Student: The target is a THAP4-like heme-binding beta-barrel domain-containing protein from Dictyosteliales.

Target sequence: MNIHSNISKFAFILGKWSGKGEGIYPTIQSFKYTEEMEFTTNGKPFIAYQQKTWNDQGSPLHCESGYLRFPPNGSIEWVISEPTGVTEIYEGRVENSDNGDTIKICFKLTNIQRTPTAKAPHTTNVHRNLVYNSKNNTLSYYLDMATEKTVELTRHLEAHFEKKN

Starting antibody Fv: VH: EVQLLESGGGLVQPGGSLRLSCAASGFDEDYYYGMWVRQAPGKGLEWVSGILWRMGIKVYADSVKGRFTISRDNSKNTLYLQMNSLRAEDTAVYYCAYVELPPSSVDPEEIWGQGTMVTVSS VL: DIQMTQSPSTLSASVGDRVTITCRASQSIKSNLAWYQQKPGKAPKLLIYKASNLQSGVPSRFSGSGSGTEFTLTISSLQPDDFATYYCQQNYSPQTFGQGTKVEIK

Here is the predicted structure of the unmutated complex.
Amino acid sequence: MNIHSNISKFAFILGKWSGKGEGIYPTIQSFKYTEEMEFTTNGKPFIAYQQKTWNDQGSPLHCESGYLRFPPNGSIEWVISEPTGVTEIYEGRVENSDNGDTIKICFKLTNIQRTPTAKAPHTTNVHRNLVYNSKNNTLSYYLDMATEKTVELTRHLEAHFEKKN
Amino acid sequence: EVQLLESGGGLVQPGGSLRLSCAASGFDEDYYYGMWVRQAPGKGLEWVSGILWRMGIKVYADSVKGRFTISRDNSKNTLYLQMNSLRAEDTAVYYCAYVELPPSSVDPEEIWGQGTMVTVSS
Amino acid sequence: DIQMTQSPSTLSASVGDRVTITCRASQSIKSNLAWYQQKPGKAPKLLIYKASNLQSGVPSRFSGSGSGTEFTLTISSLQPDDFATYYCQQNYSPQTFGQGTKVEIK
Repeated sequence: MNIHSNISKFAFILGKWSGKGEGIYPTIQSFKYTEEMEFTTNGKPFIAYQQKTWNDQGSPLHCESGYLRFPPNGSIEWVISEPTGVTEIYEGRVENSDNGDTIKICFKLTNIQRTPTAKAPHTTNVHRNLVYNSKNNTLSYYLDMATEKTVELTRHLEAHFEKKN
Repeated sequence: EVQLLESGGGLVQPGGSLRLSCAASGFDEDYYYGMWVRQAPGKGLEWVSGILWRMGIKVYADSVKGRFTISRDNSKNTLYLQMNSLRAEDTAVYYCAYVELPPSSVDPEEIWGQGTMVTVSS
Repeated sequence: DIQMTQSPSTLSASVGDRVTITCRASQSIKSNLAWYQQKPGKAPKLLIYKASNLQSGVPSRFSGSGSGTEFTLTISSLQPDDFATYYCQQNYSPQTFGQGTKVEIK
């Protein structure tokens, strides 16, 4: 398998991850779902990303896709497209834990655009975090959002994955 | 303009059935949580049931589980509440409501109907 | 079920008064509490979500506070338009409402 040198230190993320996600809402109860994330490479200096969710009966719900990019400046970029007509661009940085067992990549929204017919979210800030734990080979995903109305970053999505063979 | 219109209320005997309808216009409810909330005369609000359409999840208050069924007809943009085995304590005004979901939903936009009266009496 | 208890059940106040309504949860709901206003013959209207966030279009005289099991809704200077019944609602689990507080303006 050819892994470009620009992405080699992120090889731990490659593959398919499966687990449970939870949507957290302001006036209704949270709901759980099944989630997969898949990260693939073709030897080029980027990682392809695909995400899918299912309900508890196995029916498909939501998906998104995009790319992780690794420009020479040492940042990580995450470009995400959604079937709702929204495109999101993030800039990320790696943060390690004090003990070195955890790799956290903290992504902050830098641009959000939508097609003319897509609903206009009033998002002012979004953080997406990926947390890899090398001791148990697990991946966690967290999404926090803020708007002009809800100015504090508020947890909206959380998911916990194990590597799928 | 987004509007909700409930219908299907009326007088019914104990043990009977009714189907409430909530017609929606002016929005794509695929991105909403749909719910029914009832209010007995002179009493407070009670959440009855909800449907998270995109996740295929239906939830019910304990007081109505097994008797009520929430559903949606995509072709008619209509939320339903099928009420079976009705009891006197089900007498209430029934409101339908929609709550907007992510990705834009950390600010809760809610749309409420005007309510429809259900009376369960011999 | 998480039970929500409001106090008082009825409150009489004059225009300009500071009004406080409390809501107590039977177990911790963190900040998963909303406040609704309902006027006679009308559907409920969301005022506050996540304990302290003011909904768009709601006057700034309304505020919410609290976490865990105890929450308050405050109207800093009561106006004639504030005659209504107020409900708290938890959404940590399947939604439940308090029994309501009727605010009467003298």

All structures and binding effects here are computed predictions, not measurements.

Student: Numbering sequentially along the heavy chain (HC) and light chain (LC), is HC E109L/LC Y49V an upgrade?

Tutor: No, a predicted downgrade. HC Glu109 originally forms a salt bridge with target Lys149, while framework residue LC Tyr49 rests against target Pro26 and hydrogen-bonds to Thr150. The variant has no reliable pose, but leucine and valine cannot supply those polar bonds. Either substitution could be responsible.

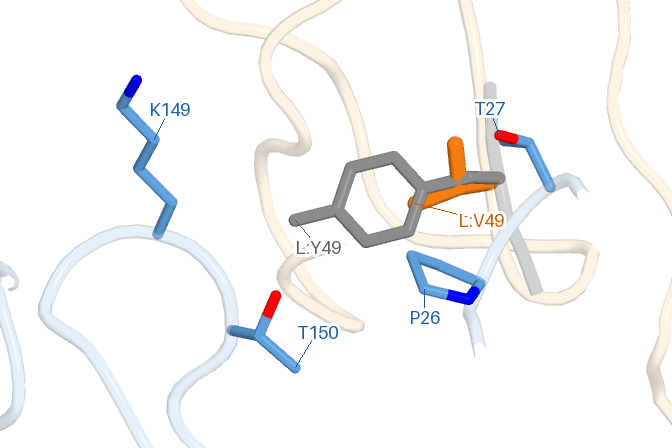
LC Y49V, laid onto the earlier design's pose near target Pro26, Lys149 and Thr150, with the old side chain gray, the new one orange and target residues blue. The close-ups each come from a single predicted structure, whose polar contacts are dashed; the text goes by what most predictions agree on, which may be fewer bonds.

Student: Would the HC L101V/LC K50I variant lose grip on the target?

Tutor: No, its predicted grip tightens. In CDR-H3, Val101 keeps leucine's contact with target Tyr25, and in CDR-L2, Ile50 keeps lysine's with Pro26. LC Asn91 gains hydrogen bonds to the target backbone at Tyr25 and Ile28. Compact hydrophobic side chains may seat this loop better, though their contributions cannot be separated. This becomes the baseline.

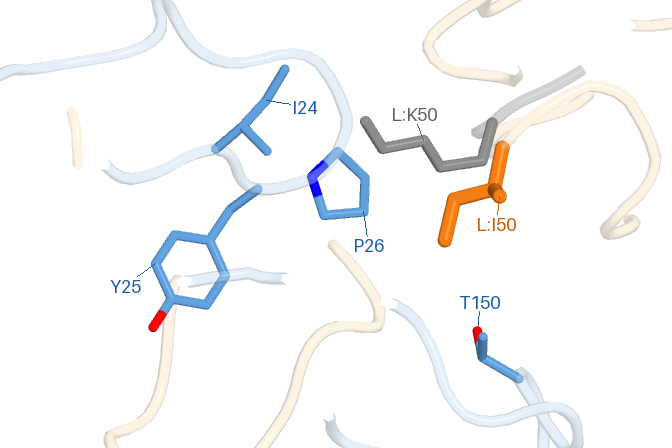
LC K50I beside target Tyr25, Pro26 and Thr150.

Student: Does HC S104P/LC I50F make the binder stick better?

Tutor: No, predicted binding is much worse. In the baseline, HC Ser104 only grazes target residues Ala120 to Thr123, and LC Ile50 lies against Pro26. The variant cannot be placed with confidence. Proline might distort CDR-H3, or phenylalanine might crowd Pro26.

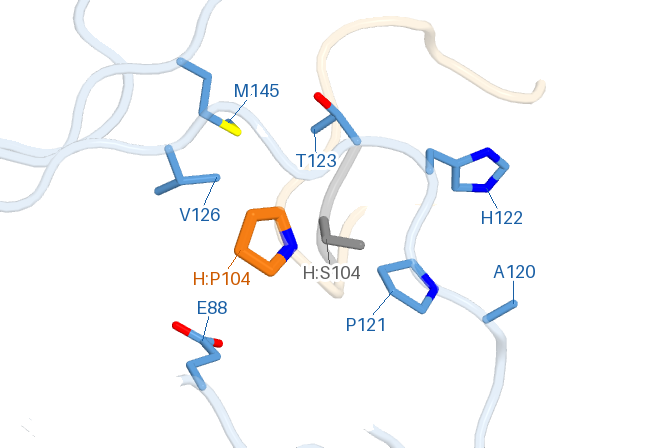
HC S104P near target Ala120, Pro121, His122 and Thr123.

Student: Claim: HC V99I binds better than the baseline. Agree or disagree?

Tutor: Disagree; it is predicted to bind worse. Either side chain at this CDR-H3 position touches target Ile28, but with isoleucine, LC Asn91 loses its own packing there. The extra carbon may overfill a space the chains share.

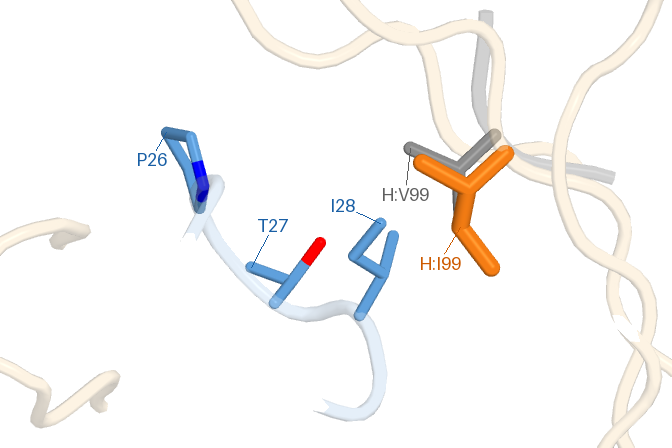
HC V99I beside target Pro26, Thr27 and Ile28.

Student: What does LC N53D do to affinity?

Tutor: It reduces predicted affinity. Asn53 in CDR-L2 hardly reaches target Thr150, whereas aspartate hydrogen-bonds to it. However, HC Asp107 loses its hydrogen bonds to target Thr147 and Thr150 and its packing on Lys149. The new carboxylate may compete with Asp107, costing more than it adds.

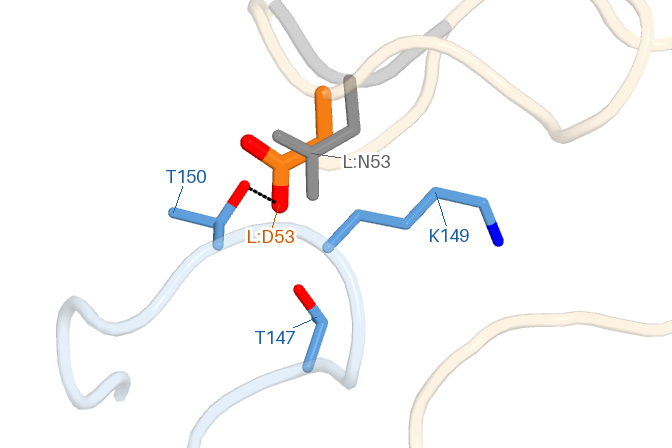
LC N53D near target Thr147, Lys149 and Thr150.

Student: Say we engineer in HC P102A/LC I50T. Gain, loss or no real change?

Tutor: A predicted loss. HC position 102 has no lasting target contact as either the baseline's proline or alanine, while the smaller, polar LC Thr50 almost lets go of target Pro26. HC Glu100 also loses its salt bridge to target Lys119, HC Val106 its packing on Met145, and HC Asp107 its bond to Thr147. Poorer cover of Pro26 is a plausible cause, but a change in CDR-H3 shape is too.

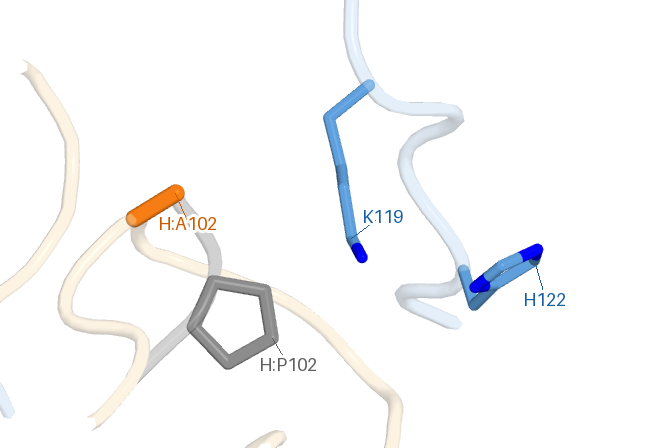
HC P102A near target Lys119 and His122.

Student: Is HC V99R/LC S93Y an upgrade?

Tutor: No, a large predicted downgrade, with no dependable pose. In the baseline, HC Val99 meets target Ile28, and Ser93 in CDR-L3 just brushes target Gln29 and Ser30. A long, charged arginine seems ill suited to a site where even isoleucine fares worse, although the bulky tyrosine may contribute.

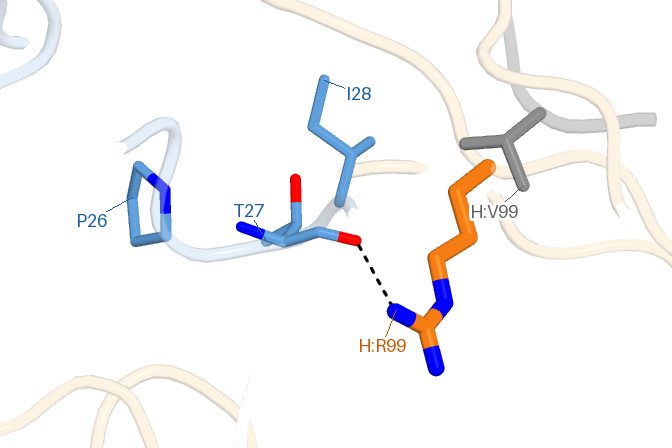
HC V99R beside target Pro26, Thr27 and Ile28.

Student: Would HC P102S loosen the grip?

Tutor: No, the modelled grip tightens. Proline makes no consistent contact, and serine only skims target Tyr25 and His156. Yet the backbone of HC Pro103 gains a hydrogen bond to target His156, and LC Gln55 gains one to Lys149, while HC Tyr31 leaves Lys119. Serine may let CDR-H3 settle more favorably. We carry it forward.

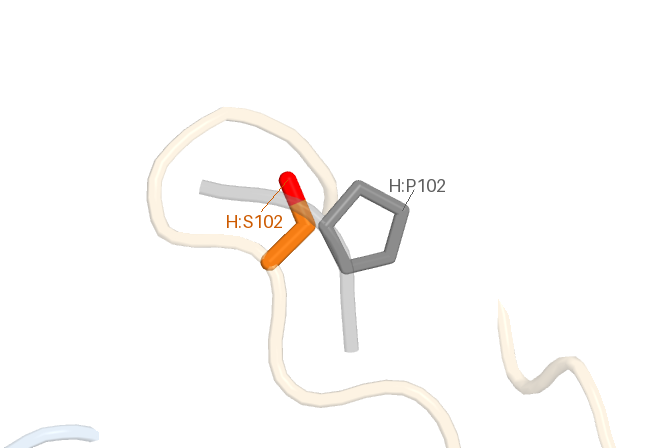
HC P102S, with the earlier binder laid onto the variant's pose and no target residue close enough to draw.

Student: Does HC P103F help it stick?

Tutor: Yes, it improves predicted binding. Phenylalanine keeps proline's backbone bond to target His156 and adds packing against target Tyr33, Leu61, His62 and Leu157. Its ring probably fills a largely hydrophobic patch that proline cannot reach. LC Tyr49 also gains a bond to the backbone of target Lys149. HC Glu109 loses its salt bridge, which therefore seems dispensable here. This is the new baseline.

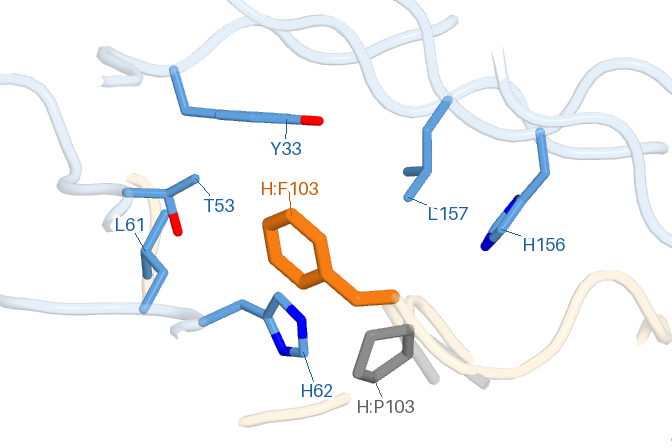
HC P103F among target Tyr33, Leu61, His62, His156 and Leu157.

Student: Claim: LC N91Y is a better binder. Agree or disagree?

Tutor: Disagree; it is predicted to be about equal. Asn91 in CDR-L3 hydrogen-bonds to the target backbone at Tyr25, Pro26 and Ile28. Tyrosine gives up those bonds but extends the packing on Thr27 and Ile28 to Pro26. HC Pro108 also meets target Thr27, and LC Asn53 bonds to the Lys149 backbone. The exchanges appear to cancel, so Asn91 stays.

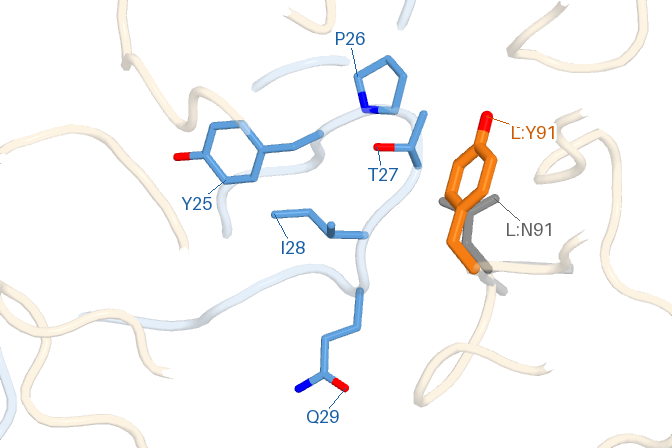
LC N91Y along target Tyr25 to Gln29.

Student: What does HC D107Y do to affinity?

Tutor: It sharply reduces predicted affinity. Asp107 in CDR-H3 hydrogen-bonds to target Thr147 and Thr150 and nestles against Lys149. Tyrosine abandons these for target His122. HC Phe103 and Ser105 also lose their backbone bonds to target His156, and HC Arg54 comes off Leu61. The small carboxylate seems to anchor the loop in a way the ring cannot.

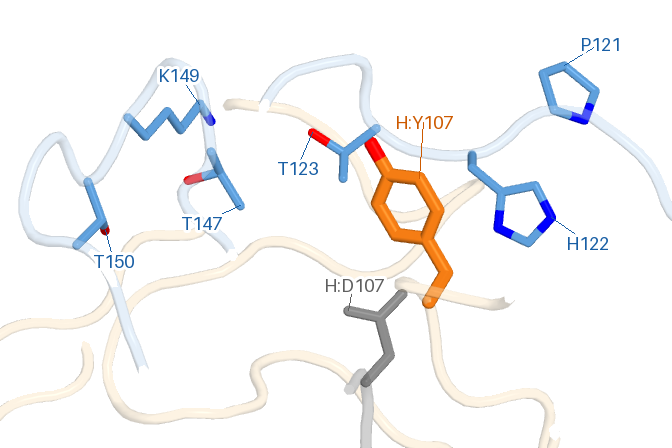
HC D107Y near target His122, Thr147, Lys149 and Thr150.

Student: Say we introduce HC V106L/D107Q. Gain, loss or no real change?

Tutor: A large predicted loss. Leu106 retains valine's packing on target Met145, Thr154 and His156, reaches Pro26, and swaps packing on Thr150 for a backbone bond. Gln107 keeps the bond to target Thr147 and adds one to the Lys149 backbone, but loses aspartate's bond to Thr150. HC Val59 gains contact with target Gln29. These contacts do not explain so large a drop. Losing the negative charge beside Lys149 may matter, as may leucine's bulk.

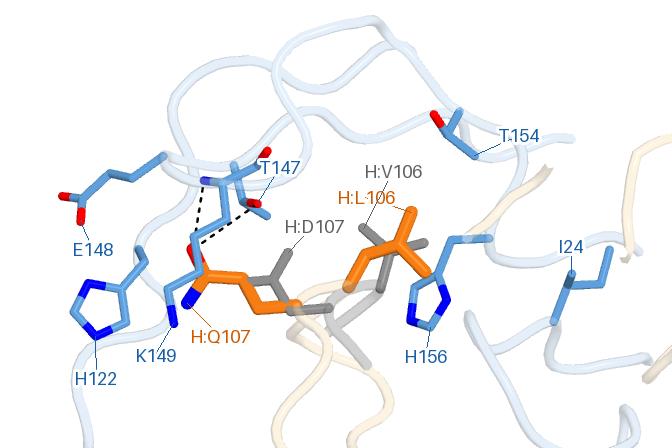
HC V106L/D107Q near target Thr147, Lys149, Thr154 and His156.

Student: Is HC S104R an upgrade?

Tutor: No, more of a predicted sidegrade. Serine makes only glancing contact with the target, whereas arginine forms salt bridges with target Glu64, Glu82 and Glu88. It also comes close to target Arg128. That repulsion, with the cost of stripping water from charged groups, may offset the gain. Ser104 stays.

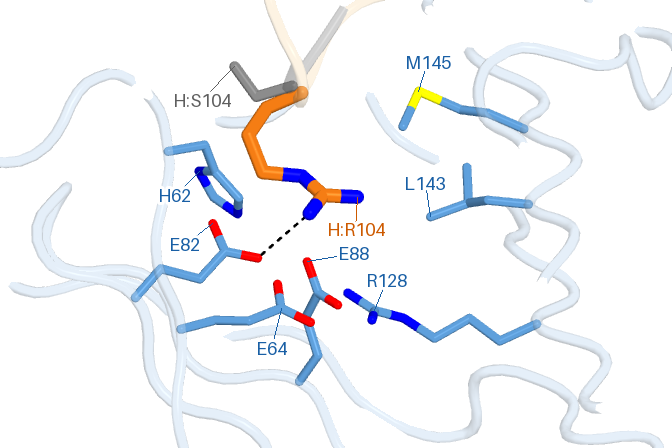
HC S104R near target Glu64, Glu82, Glu88 and Arg128.

Student: Would HC M55I lose grip?

Tutor: No, its predicted grip stays about the same. Met55 in CDR-H2 touches target Phe31, Tyr33 and Leu61, while the shorter isoleucine reaches only Leu61. LC Asn53 gains packing on target Thr150, and LC Tyr49 loses its bond to the Lys149 backbone. Methionine's extra reach seems to count for little, but the baseline keeps it.

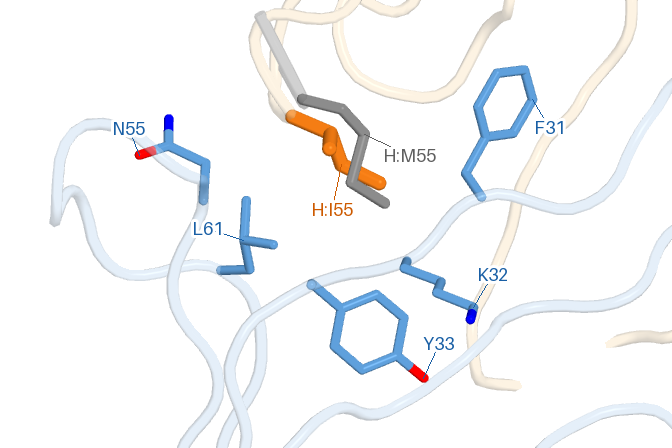
HC M55I near target Phe31, Tyr33 and Leu61.

Student: Which design is best overall?

Tutor: The one carrying HC L101V/P102S/P103F and LC K50I. It is predicted to bind far better than the starting antibody, with a confidently modelled interface.

Final sequence: VH: EVQLLESGGGLVQPGGSLRLSCAASGFDEDYYYGMWVRQAPGKGLEWVSGILWRMGIKVYADSVKGRFTISRDNSKNTLYLQMNSLRAEDTAVYYCAYVEVSFSSVDPEEIWGQGTMVTVSS VL: DIQMTQSPSTLSASVGDRVTITCRASQSIKSNLAWYQQKPGKAPKLLIYIASNLQSGVPSRFSGSGSGTEFTLTISSLQPDDFATYYCQQNYSPQTFGQGTKVEIK

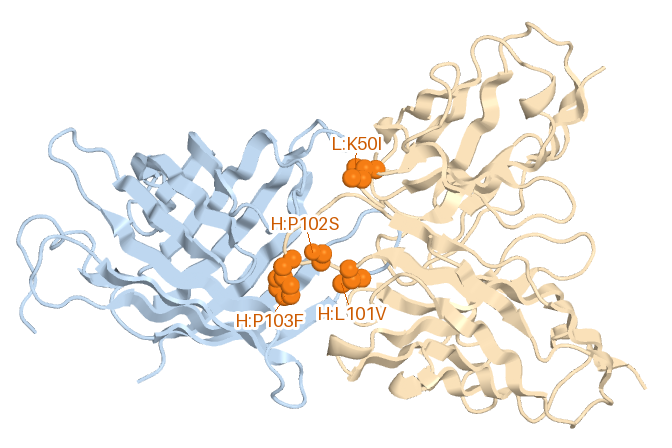
The whole final complex, with the target pale blue, the binder pale orange and side chains that differ from the start as orange spheres.

Student: What does this target want from a binder?

Tutor: The predictions favor compact hydrophobic side chains against its Tyr25 to Ile28 loop: valines at HC 99 and 101 and isoleucine at LC 50, though the last two are only tested together. LC 91 can serve that loop with either asparagine's hydrogen bonds or tyrosine's packing. HC Tyr33, Leu52, Met55 and Ile57 cover target Phe31.

In CDR-H3, they favor serine over proline at 102, an aromatic ring at 103 for the patch around target Leu61 and Leu157, and backbone bonds to His156. HC Asp107 appears to be a key anchor at target Thr147, Lys149 and Thr150, with HC Val106 and LC Tyr49 alongside.

They argue against extra bulk at HC 99, replacing HC Asp107, or adding a rival carboxylate at LC 53. New salt bridges from HC 104 bring no predicted benefit, so judge each added contact by what it may cost elsewhere.